# Mutating a nanobody against MLP328

The target was MLP-like protein 328 (MLP328) from Arabidopsis thaliana.

Target sequence: MATSGTYVTEVPLKGSAEKHYKRWRSENHLFPDAIGHHIQGVTIHDGEWDSHGAIKIWNYTCDGKPEVFKERREIDDENMAVTFRGLEGHVMEQLKVYDVIFQFIQKSPDDIICKITMIWEKQNDDMPEPSNYMKFVKSLAADMDDHVLKA

Starting nanobody: AVQLQASGGGFVQPGGSLRLSCAASGFTFSDYAMGWFRQAPGKEREFVSAISWSGDSTYYADSVKGRFTISRDNSKNTVYLQMNSLRAEDTATYYCAADEWISYSTPKEYDYWGQGTQVTVSS

Predicted complex (target, then binder):
Amino acid sequence: MATSGTYVTEVPLKGSAEKHYKRWRSENHLFPDAIGHHIQGVTIHDGEWDSHGAIKIWNYTCDGKPEVFKERREIDDENMAVTFRGLEGHVMEQLKVYDVIFQFIQKSPDDIICKITMIWEKQNDDMPEPSNYMKFVKSLAADMDDHVLKA
Amino acid sequence: AVQLQASGGGFVQPGGSLRLSCAASGFTFSDYAMGWFRQAPGKEREFVSAISWSGDSTYYADSVKGRFTISRDNSKNTVYLQMNSLRAEDTATYYCAADEWISYSTPKEYDYWGQGTQVTVSS
């Protein structure tokens, strides 16, 4: 039996939802300098840094293991949401569907929620559920917080 | 020690309503997503509803959407499930659970589980 699921969490952040959204939407080249213990590199495979439909390649470390991930992104400016749709990479050896949605929601003048939705399906029943990847993306959002705030 | 105490079950006629409560202790309730699951005799435990730690995001199984409403009161460390328009198919033991995030896939991803409360809808 194929196993699939959806994970949802909310990460409390500070500052402007628009600035946090811009970082994830358009400024992924800043990730290695900001959170280099998680993300060692991001490169454009197709399109531009800020393009809907762009394809980017991520080099990252998850649970102490270096991995690579290739995604096509979808941009939803009205909802301040960006979706990374998994194309290739270490995670795609375990999952045939791996889509991660980051949505930034302003709750008050200084308080934001980053809503993270992960839609997944295993390659087969023997593969683990992607809880480690959910912990990883949750930590990316939390750790990027200080690097987006300017006051 | 972590405790999730579910209550509010009982016997009800089809079309009736019940309100389940789950009182939590032993952890920082406002940091956790909460879920309701149910298990009928001879069936696997299945997802019913979940709510994010902030209360802003709610999710429902298709079979209960429009009839059940999840809510939480962080000041009382309690999650609720308002069940309206009950059907015989809703008969089950209802369990509350707590975890760092909401999951629709399996109940064993949740860190903490309650003992459950029985809901019986007479056909």

All structures and binding outcomes here were computed, and none was checked by experiment.

## Variant 1

The starting nanobody received S57→D + W101→Y + S103→T. In CDR2, S57 had hydrogen-bonded to target E10. In CDR3, W101 had rested against target Y7, T9, S131, M134 and K135, and S103 against Y7.

The combination was predicted to be severely damaging and was dropped. No reliable binding pose emerged. An aspartate facing target E10 may have been repelled, but no single mutation could be blamed.

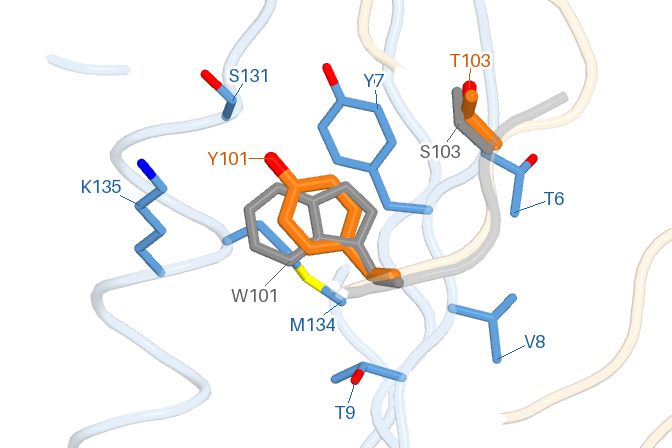
W101→Y and S103→T near target Y7, T9 and M134, with old side chains gray, new ones orange and target residues blue. These views use one predicted model apiece and draw its polar contacts as dashes; the text follows the consensus of the predictions, so the two can differ.

## Variant 2

D31→Y + S103→T changed a CDR1 aspartate with no lasting target contact and the serine beside target Y7.

Predicted affinity decreased relative to the starting design. Binder Y31 found no partner and T103 still lay against target Y7, so the contacts did not explain the loss.

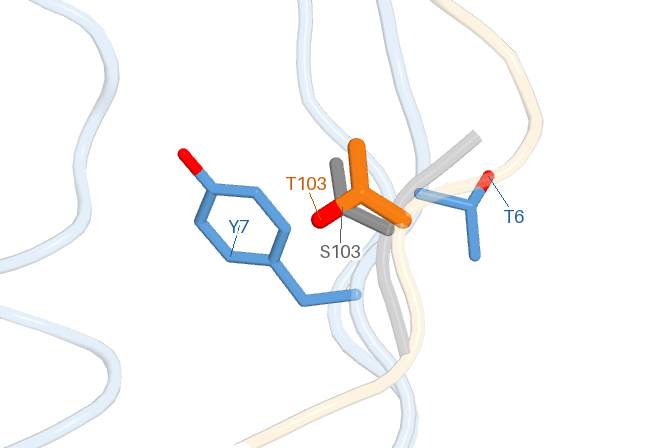
S103→T beside target T6 and Y7.

## Variant 3

S103→T + Y104→W altered neighbors that had touched target strand residues Y7 and T6, respectively.

The pair was computed to be unfavorable. Binder T103 added a hydrogen bond to the backbone of target T6, and W104 reached V8 as well as T6. Extra contacts did not make a better design, perhaps because the bulkier residues fitted the strand less comfortably.

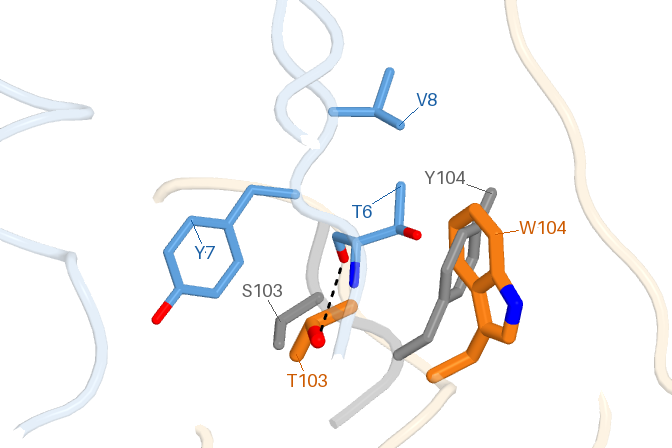
S103→T and Y104→W along target T6, Y7 and V8.

## Variant 4

S103→T + K108→L replaced the serine next to target Y7 and a CDR3 lysine without a stable partner.

Predicted affinity probably decreased, and the starting design was retained. Binder T103 kept the Y7 contact, while L108 made none. Binder P107 gained target A2, but packing against target V8, T9 and E10 thinned, which may have outweighed that gain.

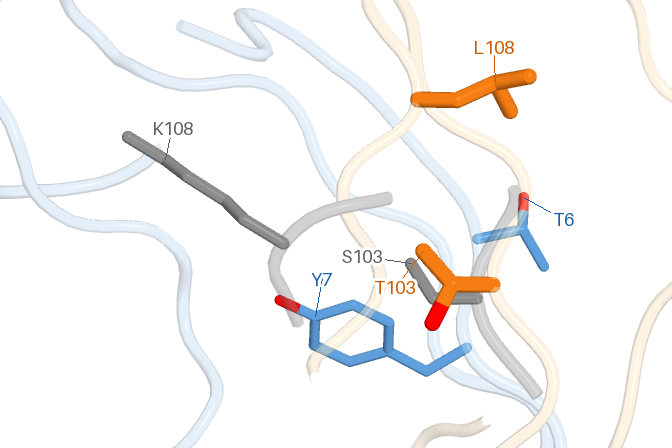
S103→T and K108→L, with target T6 and Y7.

## Variant 5

In S103→T + E109→Q, the serine had touched target Y7, and the glutamate had sat against the similarly charged target E129.

The variant was predicted to be tolerated, with no clear gain, and was not kept. Binder T103 stayed on Y7, and Q109 only grazed E129. Either the charge repulsion mattered little or the threonine offset its removal.

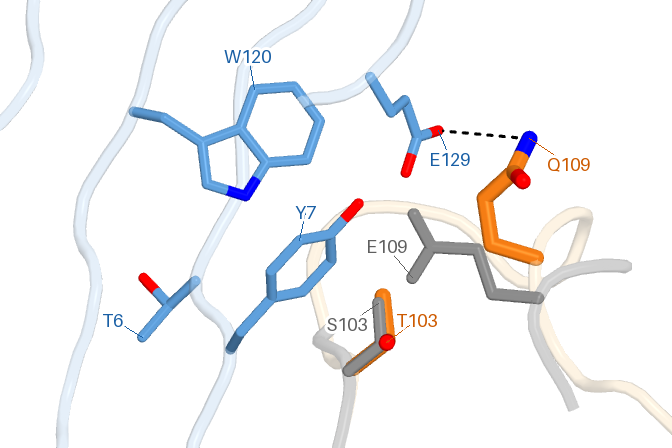
S103→T and E109→Q near target Y7, W120 and E129.

## Variant 6

S105→G + P107→Y changed a CDR3 serine that had leaned on target G5 and a proline with no persistent contact.

The pair was computed to be favorable and became the best design so far. Binder G105 merely brushed target S4 and G5, as Y107 did A2 and E129. Elsewhere, binder K108 met target Y7, and E109 no longer sat close to the charge of target E129. Gaining glycine and losing proline both free the backbone, so the loop may have settled better.

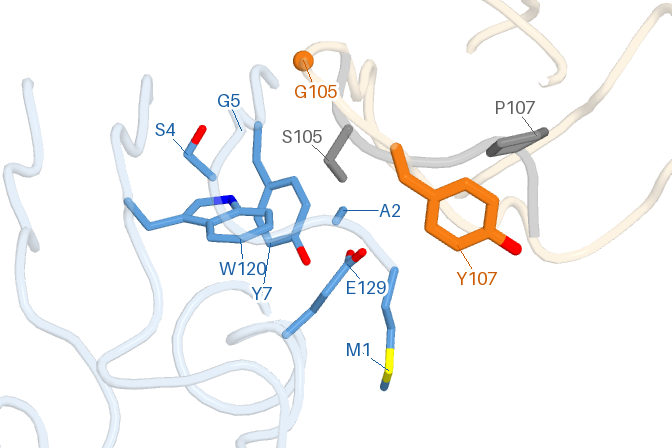
S105→G and P107→Y near target A2, S4, G5 and E129.

## Variant 7

G105→L put a large side chain where glycine had lightly touched target S4 and G5.

Predicted affinity decreased sharply, so glycine stayed. Leucine packed against target A2, S4 and G5, but binder Y59 lost its hydrogen bond to target K115, and binder I102 and K108 lost their packing on V8 and Y7. Accommodating leucine probably disturbed the wider interface.

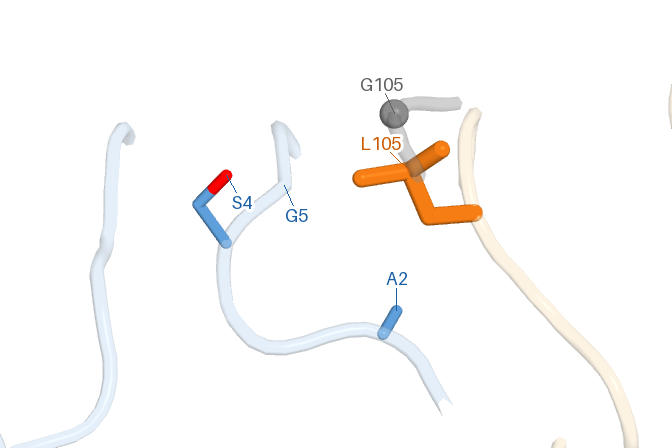
G105→L beside target A2, S4 and G5.

## Variant 8

S103→R was made alone, replacing a serine whose only contact was target Y7.

Predicted affinity increased, and the mutation was carried forward. Arginine still lay against Y7, hydrogen-bonded to target Y7 and S131, and formed a salt bridge with target E129. Binder T106 also gained a hydrogen bond to E129. A long, positive side chain seemed well suited to an aromatic ring with an acidic residue nearby.

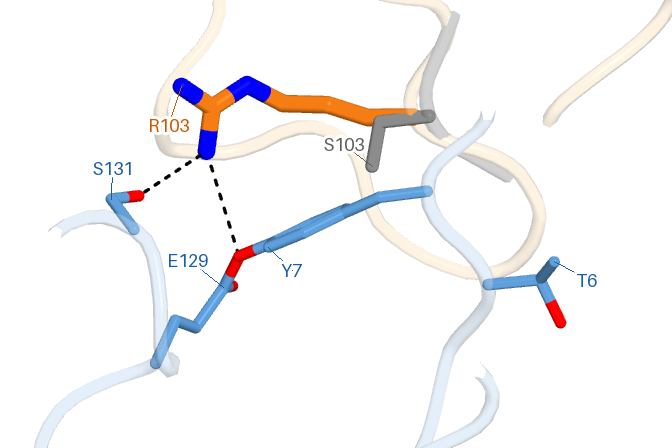
S103→R among target Y7, E129 and S131.

## Variant 9

R103→L + G105→S + Y107→P came next. Binder R103 had engaged target Y7, E129 and S131, G105 had skimmed target S4, and Y107 had no regular partner.

The set was computed to be probably unfavorable and was discarded. Binder L103 and S105 made backbone hydrogen bonds with target V8 and T6, respectively, suggesting a shifted pairing along the strand. These may not have repaid the loss of arginine's polar contacts.

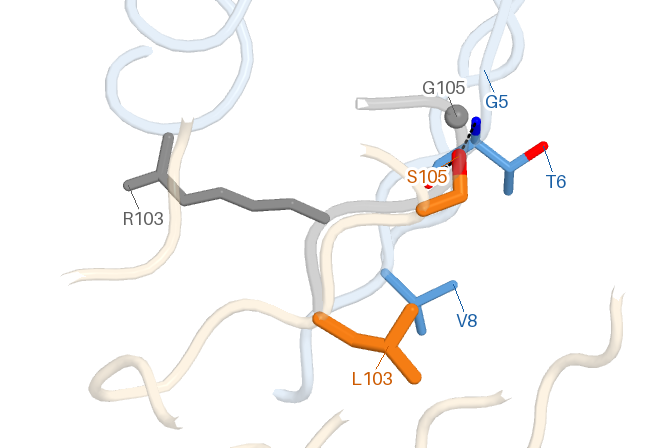
R103→L and G105→S near target G5, T6 and V8, with the old binder laid onto the new pose.

## Variant 10

W101→M replaced the ring that spanned target Y7 and T9 on the strand and S131, M134, K135 and K138 on the helix.

Predicted affinity was essentially unchanged, and tryptophan was kept. Methionine touched only Y7 and M134, and binder R103 lost its salt bridge. A flexible hydrophobic chain apparently filled the part of this site that mattered most.

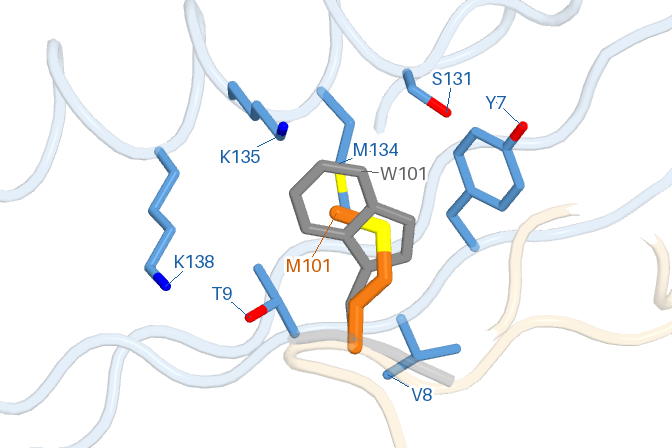
W101→M among target Y7, T9, M134 and K138.

## Variant 11

G105→S + Y107→P restored two starting residues while retaining R103. The glycine had just reached target S4, and the tyrosine had held no lasting contact.

The reversion was predicted to be strongly damaging. Binder S105 made only glancing contacts with target A2, S4, G5 and T6, and P107 had no stable partner. This pointed again to loop conformation, without separating the two positions. The milder result in variant 9 suggested that the cost depended on residue 103.

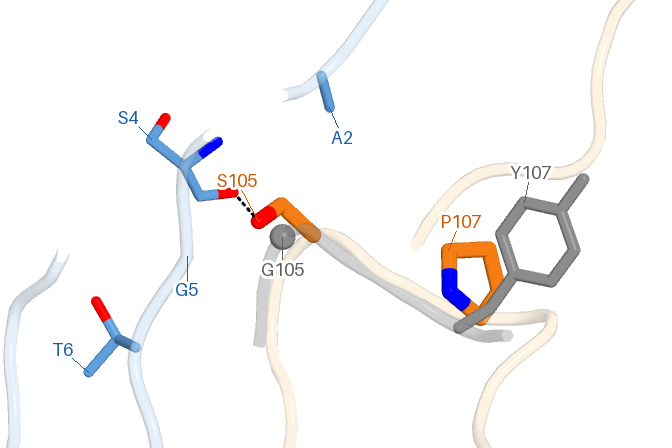
G105→S and Y107→P, with target A2, S4, G5 and T6.

## Variant 12

W101→Y + R103→T + Y107→P exchanged the tryptophan spanning the target's strand and helix, the arginine bound to target Y7, E129 and S131, and an unengaged tyrosine.

Predicted affinity fell far below that of the best design so far. Binder Y101 retained target Y7, T9 and M134, T103 retained only Y7, and P107 brushed E129. Binder E100 gained a salt bridge with target K138, but T106 let go of E129. Losing the bonds to E129 plausibly contributed, although the three effects were entangled.

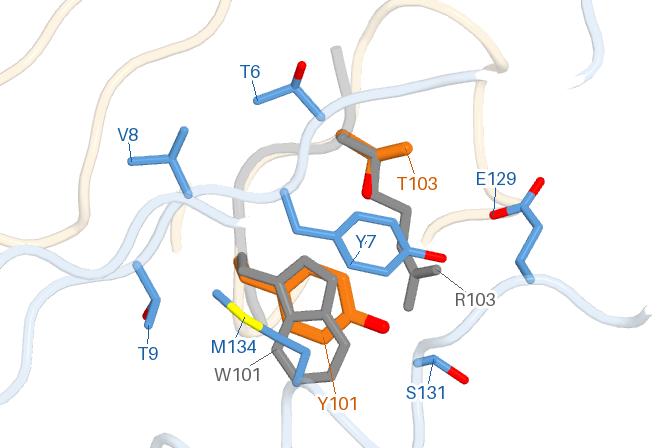
W101→Y and R103→T near target Y7, T9, E129 and M134.

## Variant 13

The mutations were Y104→L + T106→S. Binder Y104 had packed against target T6 and paired with its backbone. T106 had touched target W120 and E129, hydrogen-bonding to the latter.

The pair was predicted to be slightly advantageous and was adopted. Leucine preserved both T6 interactions, and serine kept the W120 contact and the E129 hydrogen bond. Smaller residues appeared sufficient, though no new contact accounted for the gain.

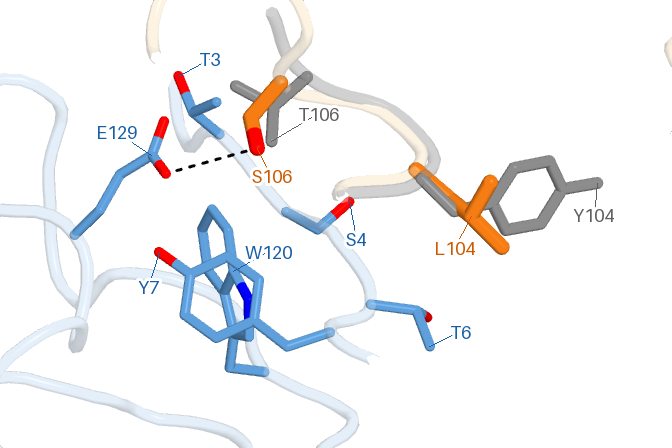
Y104→L and T106→S near target T6, W120 and E129.

## Variant 14

S30→D added a negative charge at a CDR1 position with no sustained target contact.

The mutation was computed to be neutral and was not adopted. Aspartate also stayed clear of the target, which probably explained its small effect.

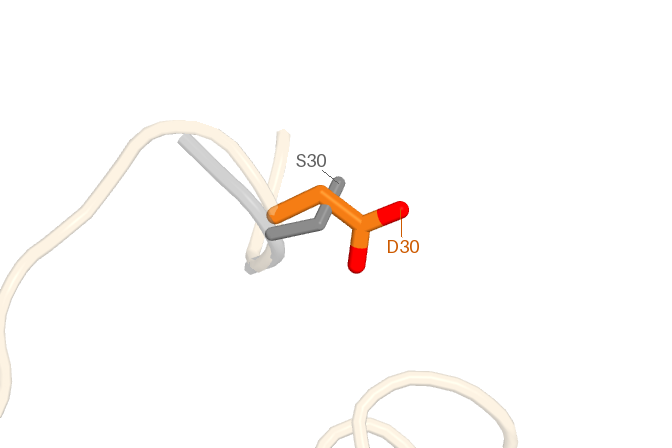
S30→D, with no target residue near enough to be drawn.

## Variant 15

W101→Q placed a polar amide where tryptophan had covered target Y7, T9, S131, M134, K135 and K138.

This was computed to be highly unfavorable. Glutamine touched only Y7 and lost the helix altogether. Since the similarly sized methionine had been tolerated, hydrophobic contact with target M134 seemed more important than size alone.

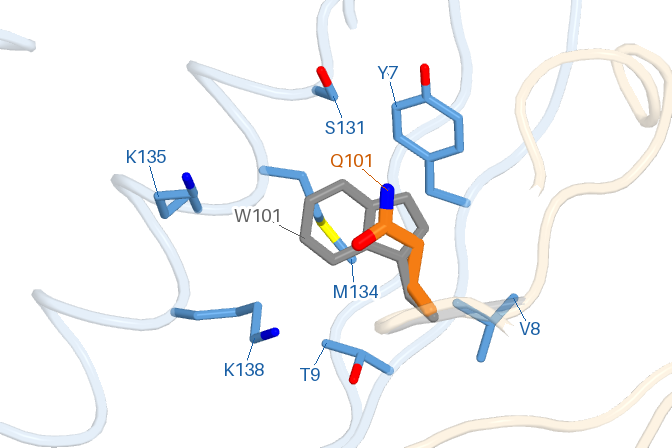
W101→Q among target Y7, S131, M134 and K138.

## Variant 16

S30→D + K108→D changed two binder residues that had made no consistent contact with the target.

Predicted affinity increased slightly, and both mutations entered the best design so far. Neither aspartate engaged the target directly. Because S30→D alone had been neutral, the gain likely came from K108→D or the combination, possibly through longer-range electrostatics.

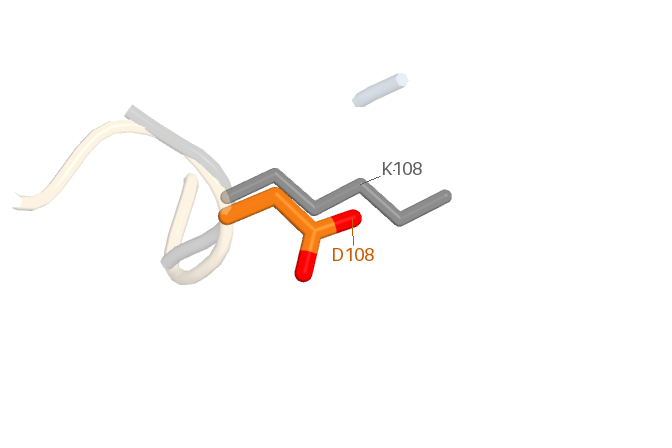
K108→D, with no target residue close enough to appear.

## Variant 17

W101→F shrank the aromatic side chain that lay against target Y7, S131, M134, K135 and K138.

The mutation was predicted to be damaging and was rejected. Phenylalanine kept Y7, S131 and M134 but missed both lysines. Methionine had also missed them without penalty, so the rigid ring's fit may have been the problem.

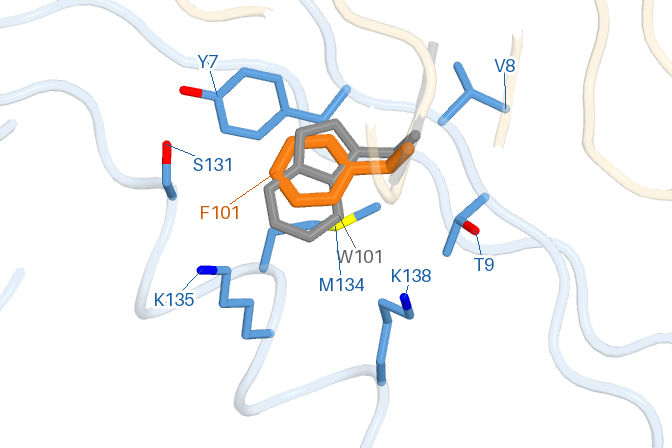
W101→F among target Y7, M134, K135 and K138.

## What the predictions favored

The best design overall was variant 16, carrying S30→D + S103→R + Y104→L + S105→G + T106→S + P107→Y + K108→D. Its predicted binding was far better than that of the start, and its interface was modelled with confidence.

Final nanobody: AVQLQASGGGFVQPGGSLRLSCAASGFTFDDYAMGWFRQAPGKEREFVSAISWSGDSTYYADSVKGRFTISRDNSKNTVYLQMNSLRAEDTATYYCAADEWIRLGSYDEYDYWGQGTQVTVSS

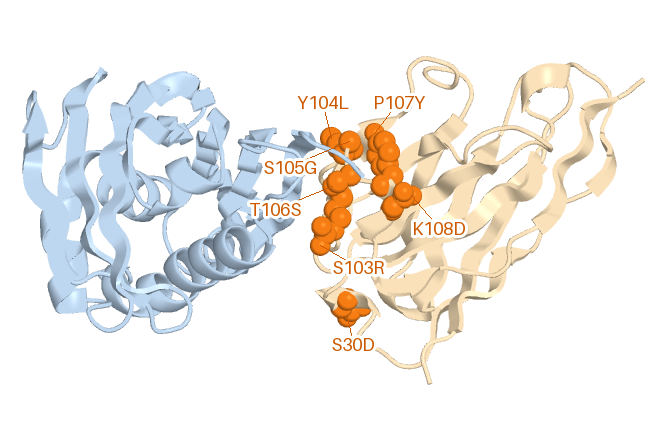
The final complex, with the target pale blue, the binder pale orange and side chains that differ from the start as orange spheres.

The predictions favored a CDR3 that paired with the target's strand, through backbone hydrogen bonds from binder I102 and L104 to target V8 and T6. Binder position 101 did best with tryptophan or methionine against target Y7 and M134, and position 103 with arginine reaching target Y7 and E129. Leucine sufficed at 104, as did a small hydroxyl side chain at 106 facing target W120 and E129. Binder G105 with Y107 was preferred, probably for loop shape.

In CDR2, binder S52, W53, S54 and S57 hydrogen-bonded to target E10, D56 formed a salt bridge with target K107, and Y59 lay against target V8. These contacts were present in both the starting and final designs, but alternatives went almost untested.

The predictions disfavored glutamine or phenylalanine at binder position 101, leucine at 105, and a return to S105 with P107. No variant containing T103 improved, though that mutation was never tried alone. Bulk that merely added contacts was no guarantee of better predicted binding.